# A minibinder against a bacterial short subunit dehydrogenase

The target is a bacterial short subunit dehydrogenase, possibly one domain of the full protein.

Target sequence: MEETDEANTRRLFEVNFYGTANMIHAALPGMRGRRGGTIVNLSSIGGLIGFTGVGYYCASKFAVEGLSDTLRREVQPLGIRVMAVEPSGFRTEWAGSSSEAATVISDYDRTAGEARRAYHASVGRQAGDPARAAQAIRDAVLATEPPHNLLLGNEAVELTLEKINAFGPM

Starting binder, 83 residues: SSDLDYNILILVTFGFKDSRIGSILIEPDDDDPTKFNVKVEIGKVSSEDLKEYPEETYEFQIHKSQLRAVLEKLIFIFLKNHN

Computed backbone of the complex, before any changes:
């Protein structure tokens, strides 16, 4: 995080958070007037769990998750449904650019440095299947009761369960 | 439900190389219950006024029997291009 370019971190929030918010604000009056609609926010597994080397990307997706969860509760009495989608591991052009270091600090080499090298090596080689993901999103959007969170891929499910267990006994 | 009276907004907010965002809005037609109106917008977020300014807008109408196929195709296009 200390090694990142500030302009890139600001751009992440302009697109991921404020861009999402602006589109929602534009759509809400019509959906509210109809007492119906489904809003789908494209998030990431990085919106539920932080990863080294992409801290501001994760922070921007956490902000989308918080917005989505709040909105869902506010609009539910109006017949409007809200779903966040959390993909894992398929295309990482963002991992290449959003993980770039403006200044290398050797104290972060074994954490952020290793992560950046791994993300750059994986660009264009992620195992995700966008066709299968598109089908899953389509089906969830059109369901009678869309899930609040649509986790795409086994890794997303596994990491989410690990985070739930880390909160301790309920 | 067997009812196809859905208001659908799908927001794909991954940054493209030039910091663009996209949205897919699908709404029932007010006059013809067999039709849906589709609007796809792609554009930049202006840092000065924080407004979405669409650079590309595509609007078209579909028959309700096409809803599943069109939605899947548009989502696929967005997912392929968000990285």
């Amino acid at each position: 995080m200390e090694e990142t370019d500030e302009a890139n971190t600001r751009r992440l929030f302009e697109v991921n958070f404020y861009g999402t918010a602006n589109m929602i604000h534009a759509a809400l009056p019509g959906m509210r007037g109809r007492r119906g609609g489904t809003i789908v926010n494209l998030s990431s597994i990085g919106g539920l769990i932080g990863f080294t080397g992409v801290g501001y990307y994760c922070a921007s997706k956490f902000a989308v998750e918080g917005l989505s969860d709040t909105l869902r509760r506010e609009v539910q009495p109006l017949g409007i449904r809200v779903m966040a989608v959390e993909p894992s591991g398929f295309r990482t052009e963002w991992a290449g650019s959003s993980s770039e270091a403006a200044t290398v600090i050797s104290d972060y080499d074994r954490t952020a440095g290793e992560a950046r090298r791994a993300y750059h090596a994986s660009v264009g080689r992620q195992a995700g299947d966008p066709a299968r993901a598109a089908q899953a999103i389509r089906d969830a959007v059109l369901a009678t009761e869309p899930p609040h969170n649509l986790l795409l891929g086994n890794e997303a499910v596994e990491l989410t369960l690990e985070k739930i267990n880390a909160f301790g006994p309920m | 439900s067997s009812d196809l009276d859905y208001n659908i907004l799908i927001l794909v907010t991954f940054g493209f190389k030039d910091s663009r965002i996209g949205s897919i809005l699908i709404e029932p037609d007010d006059d013809d219950p067999t039709k849906f109106n589709v609007k796809v917008e792609i554009g930049k977020v202006s840092s000065e006024d924080l407004k979405e300014y669409p650079e590309e807008t595509y609007e078209f109408q579909i028959h309700k029997s096409q809803l599943r196929a069109v939605l899947e195709k548009l989502i696929f296009i967005f997912l392929k291009n968000h990285n």

The site centers on a target strand running through Thr38, Val40 and Leu42, with which the binder pairs by backbone hydrogen bonds. On one side, binder strands cover the target helix bearing Gly19 and Met23. On the other, the binder's helix lies along the target helix from Pro130 to Leu142.

Every structure here is modeled, and every outcome is a prediction from that model, not a measurement. Each variant is made from the running best and compared with it.

## Phe14Ala

Phe14Ala is predicted to stabilize the complex and becomes the running best. In the binder's first strand, phenylalanine touches target Leu42 and Lys61, whereas alanine touches only Leu42. Elsewhere, binder His82 gains a hydrogen bond to the backbone of target Ser43, while binder Leu50 loses one to target Asn22. The ring may crowd this spot, so that removing it lets neighboring groups settle.

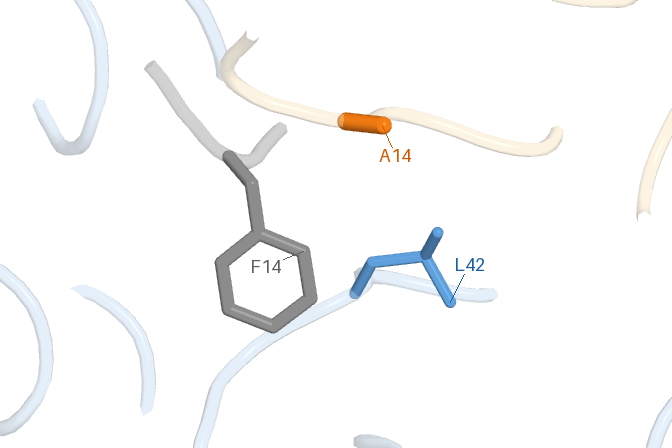
Phe14Ala beside target Leu42, with the old binder laid onto the new pose, the old side chain gray, the new one orange and the target blue. The close-ups each come from a single predicted structure, whose polar contacts are dashed; the text follows the consensus of the predictions, so the two can differ.

## Ile21Lys and Leu79Phe

Together, Ile21Lys and Leu79Phe rank lower and are dropped. In the second strand, lysine keeps isoleucine's contacts with target Gly19 and Met23. In the helix, phenylalanine retains target Pro130 and Ala133 but trades Ala134 and Ile137 for Pro87 and Leu152. Either a charge on a nonpolar patch or an ill-fitting ring could account for the predicted loss.

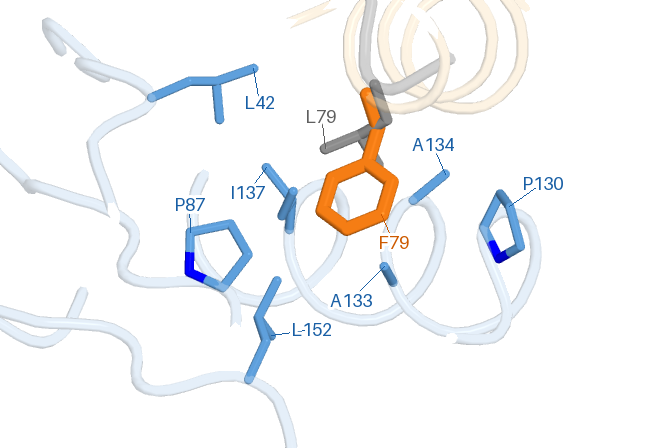
Leu79Phe among target Pro87, Pro130, Ala133, Ala134, Ile137 and Leu152.

## Arg68Asp

Arg68Asp leaves predicted affinity about the same, so arginine stays. From the binder's helix, it forms a salt bridge with target Asp139 but also sits near the positive Arg138. Aspartate gives up the bridge and rests against Arg138. Losing an attraction and a repulsion together may amount to an even exchange.

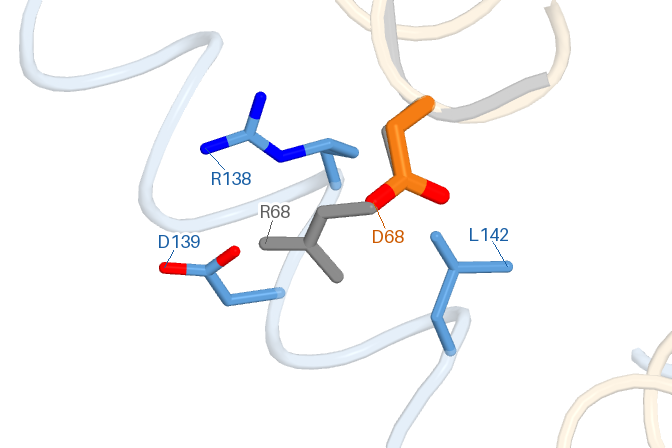
Arg68Asp with target Arg138, Asp139 and Leu142.

## Pro28Gln

The ranking hardly moves with Pro28Gln, which is not kept. Proline and glutamine alike only graze target Arg34 from the second strand. Neighboring binder Glu27 gains a salt bridge to that arginine, without evident benefit.

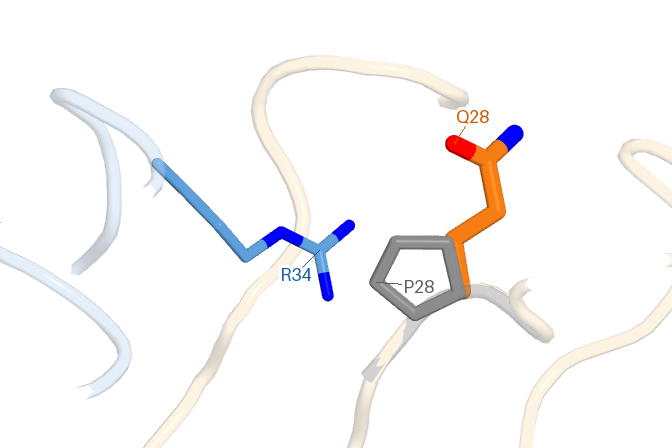
Pro28Gln near target Arg34.

## Val45Lys and Ile75Leu

The variant carrying Val45Lys and Ile75Leu ranks level with the running best and is set aside. In the third strand, valine touches target Tyr18 and Gly19, while lysine keeps only Gly19. In the helix, leucine preserves isoleucine's contacts with target Ala134 and Ile137 and adds Arg138. Both mutations may be tolerated, or their effects may cancel.

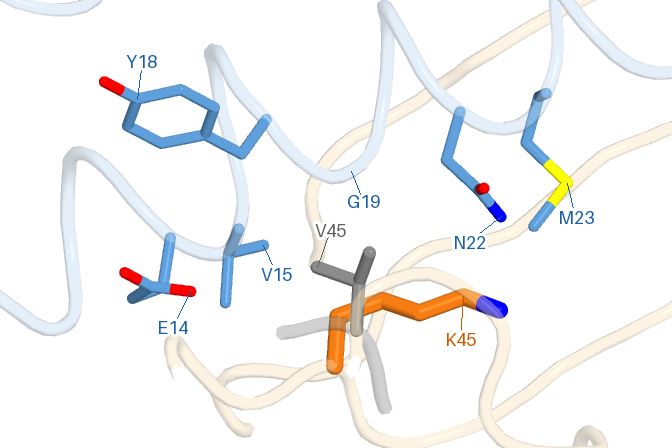
Val45Lys beside target Glu14, Val15, Tyr18, Gly19, Asn22 and Met23.

## Ile10Arg and His82Leu

Ile10Arg with His82Leu brings a large predicted loss, and neither is carried forward. Binder Ile10, in the first strand, rests against target Val141, but arginine finds no lasting partner. Near the binder's C terminus, His82 touches target Leu42 and hydrogen-bonds to Lys61 and the Ser43 backbone. Leucine instead meets target Trp94, through packing and a backbone hydrogen bond.

The whole binder shifts, and its Leu11 loses contact with target Ile24 and Ile39. A charge at a hydrophobic position and the loss of histidine's polar bonds are both plausible causes, which this pair cannot separate.

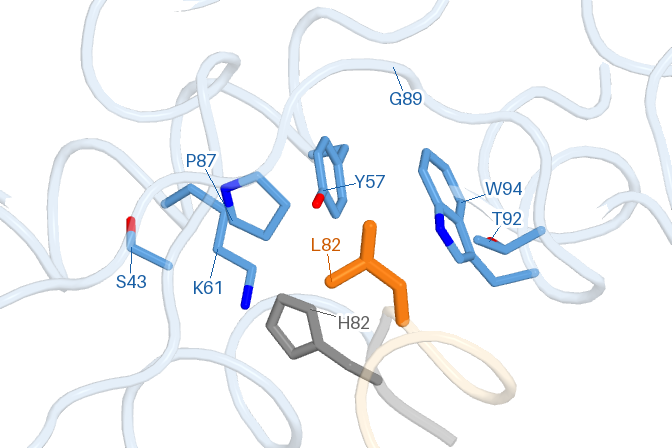
His82Leu with target Ser43, Tyr57, Lys61, Pro87 and Trp94.

## Ser2Asp

Ser2Asp makes no appreciable difference to predicted affinity, and serine remains. Neither residue holds a contact with the target from the binder's N-terminal loop, so the added charge presumably has little to act on.

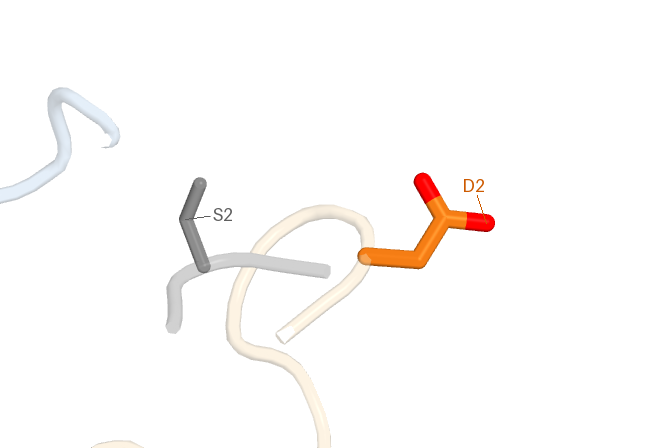
Ser2Asp, with the old binder laid onto the new pose and no target residue near enough to draw.

## Leu11Tyr and His82Ile

Combining Leu11Tyr and His82Ile gives a similar rank, leaving the running best in place. Tyrosine preserves the backbone pairing with target Thr38 and Val40 and the contact with Ala27. It exchanges target Ile24 and Ile39 for Met23, to whose backbone it hydrogen-bonds.

Isoleucine keeps target Leu42 but lacks histidine's hydrogen bonds, while binder Asn83 gains one to target Asn16. Histidine's bonds thus appear dispensable here, which casts suspicion on Ile10Arg in the earlier pair without proving it responsible.

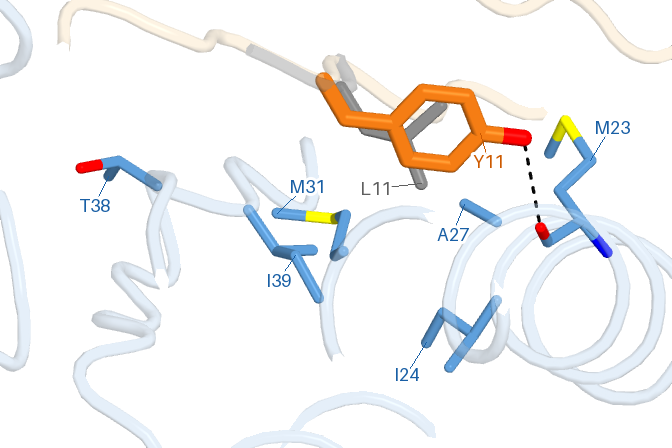
Leu11Tyr among target Met23, Ile24, Ala27, Met31, Thr38 and Ile39.

## Ile8Glu and Leu9Pro

Predicted affinity increases with Ile8Glu and Leu9Pro, and both join Phe14Ala in the running best. They lie in the loop entering the binder's first strand. Where isoleucine has no consistent partner, glutamate touches target Gly36 and forms a salt bridge with Arg81. Proline keeps leucine's contacts with target Met31 and Gly37, adds Arg34, and maintains the backbone hydrogen bond with Thr38.

Proline lacks an amide hydrogen, but its carbonyl can still accept a bond, and its ring may steady the loop. The predicted gain could come from that restraint, the new charge pair, or both.

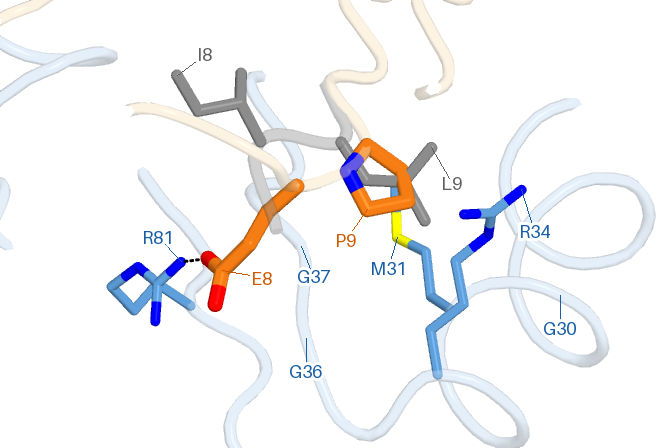
Leu9Pro and Ile8Glu with target Met31, Arg34, Gly36, Gly37 and Arg81.

## Glu72Ser

Glu72Ser ranks about even and is not adopted. The helix glutamate lies against target Ala134, hydrogen-bonds to Gln135 and forms a salt bridge with Arg138. Serine offers only a hydrogen bond to Arg138. The cost of stripping water from a charge may offset much of what glutamate provides, or a new salt bridge between binder Lys17 and target Glu93 may compensate.

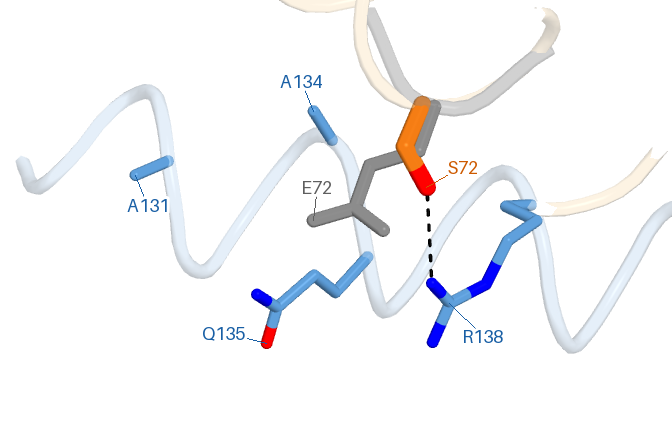
Glu72Ser facing target Ala131, Ala134, Gln135 and Arg138.

## Ser19Gly and Asn83Gln

With Ser19Gly and Asn83Gln, predicted stability is essentially unchanged, and the running best stands. In the second strand, serine contacts target Arg11, whereas glycine merely brushes Val15. At the C terminus, glutamine keeps asparagine's hydrogen bond to target Asn16, its packing against Tyr57 and a backbone bond to Lys61, but loses the remaining contacts. The full polar network seems unnecessary.

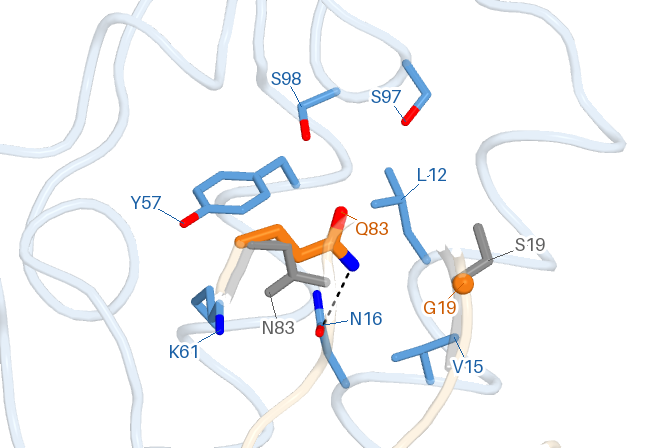
Asn83Gln and Ser19Gly with target Val15, Asn16, Tyr57 and Lys61.

## Lys44Ser and Leu67Ala

Lys44Ser and Leu67Ala yield neither a predicted gain nor a loss and are left behind. Binder position 44, in the third strand, makes no persistent target contact with either side chain. In the helix, shortening Leu67 removes its contact with target Leu142, which appears to be peripheral.

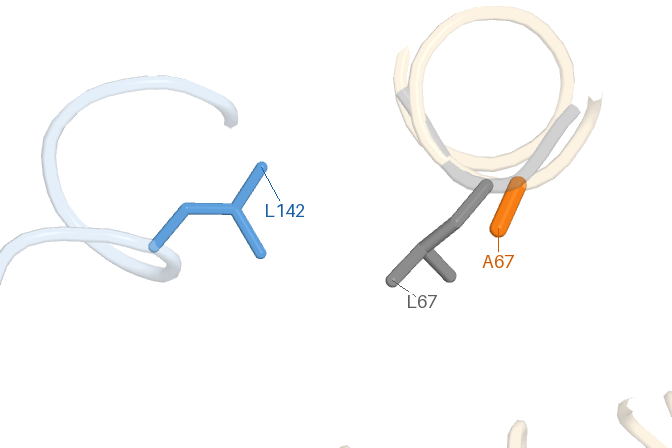
Leu67Ala near target Leu142.

## Phe76Lys

Phe76Lys ranks alongside the running best, which keeps its phenylalanine. Both side chains reach from the helix to target Pro130 and Ala131. Lysine's methylene groups can probably replace the ring's surface while its charge stays in water.

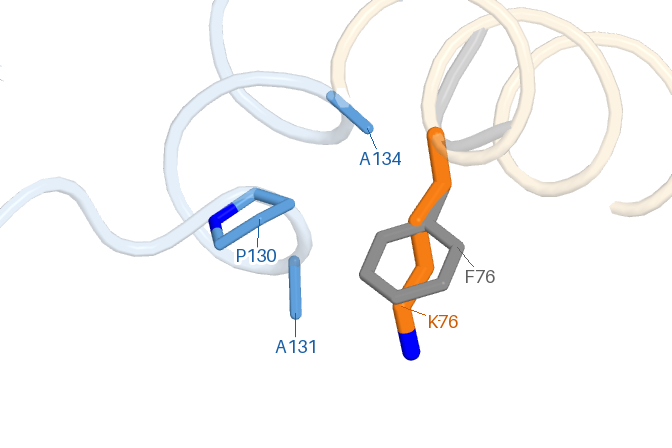
Phe76Lys beside target Pro130, Ala131 and Ala134.

## Ala14Leu and Leu50Pro

The pair Ala14Leu and Leu50Pro is predicted to destabilize the complex and is discarded. Leucine at position 14 touches target Leu42 just as alanine does, gaining no partner for its bulk. In the fourth strand, proline loses both the packing against target Tyr18 and the backbone hydrogen bond to Asn22. Nearby, binder Glu52 parts from target Met23.

Proline may distort this strand, and leucine may restore the crowding suspected with phenylalanine. Neither mutation can be blamed alone.

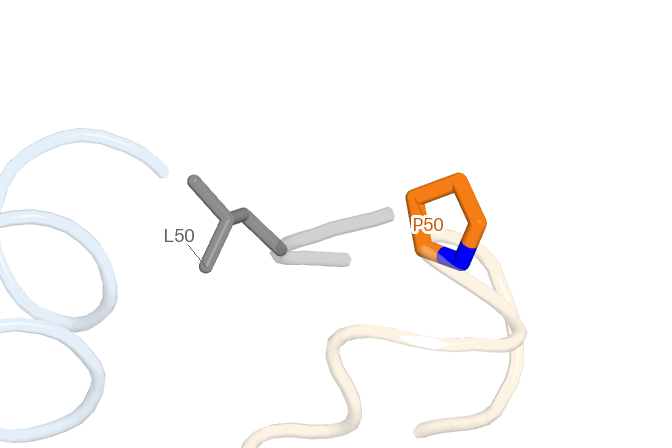
Leu50Pro, with the old binder laid onto the new pose and no target residue within drawing range.

## Glu72Asp and Asn83Gln

Predicted affinity holds steady with Glu72Asp and Asn83Gln, so neither is retained. The shorter aspartate preserves the salt bridge to target Arg138 but no longer reaches Ala134 or Gln135. Glutamine still bonds to target Asn16 and Lys61 and touches Glu93, while losing Tyr57. Both positions again seem to accept other polar side chains.

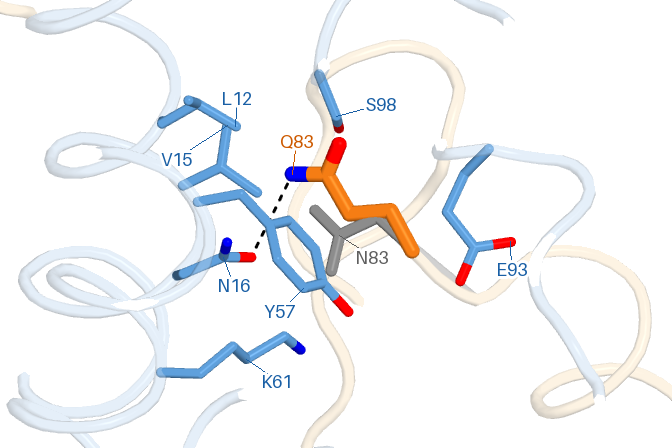
Asn83Gln among target Asn16, Tyr57, Lys61 and Glu93.

## Ile8Glu, Leu9Pro and Phe14Ala together

The best design overall carries Ile8Glu, Leu9Pro and Phe14Ala. It ranks far higher than the start, and its interface is predicted with confidence.

Final sequence: SSDLDYNEPILVTAGFKDSRIGSILIEPDDDDPTKFNVKVEIGKVSSEDLKEYPEETYEFQIHKSQLRAVLEKLIFIFLKNHN

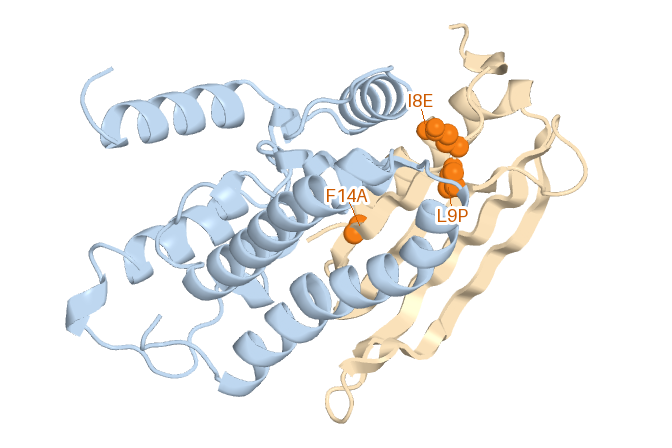
The final complex, with the target pale blue, the binder pale orange and the side chains that differ from the start as orange spheres.

## What this target wants from a binder

The predictions favor a binder whose residues 9 to 13 pair with the backbone of target Thr38, Val40 and Leu42. Along this segment they favor a hydrophobic residue at position 10 against target Val141, a large, mostly nonpolar one at 11 near target Ala27, and a small one at 14 beside target Leu42. At its entrance, binder Glu8 and Pro9 are favored as a pair, facing target Arg81 and Met31 respectively.

On the flanks, the preferred model sets aliphatic binder Leu71, Ile75 and Leu79 against the target helix from Pro130 to Leu142, binder Ile21 against target Gly19, and binder Leu50 against target Tyr18. Binder positions 68, 72, 76 and 83 touch the target yet tolerate the polar or charged replacements tried.

The predictions argue against phenylalanine at binder position 14. More tentatively, because each appears only in a pair, they also disfavor positive charge at 10 or 21, leucine at 14 or 82, an aromatic ring at 79 and proline at 50.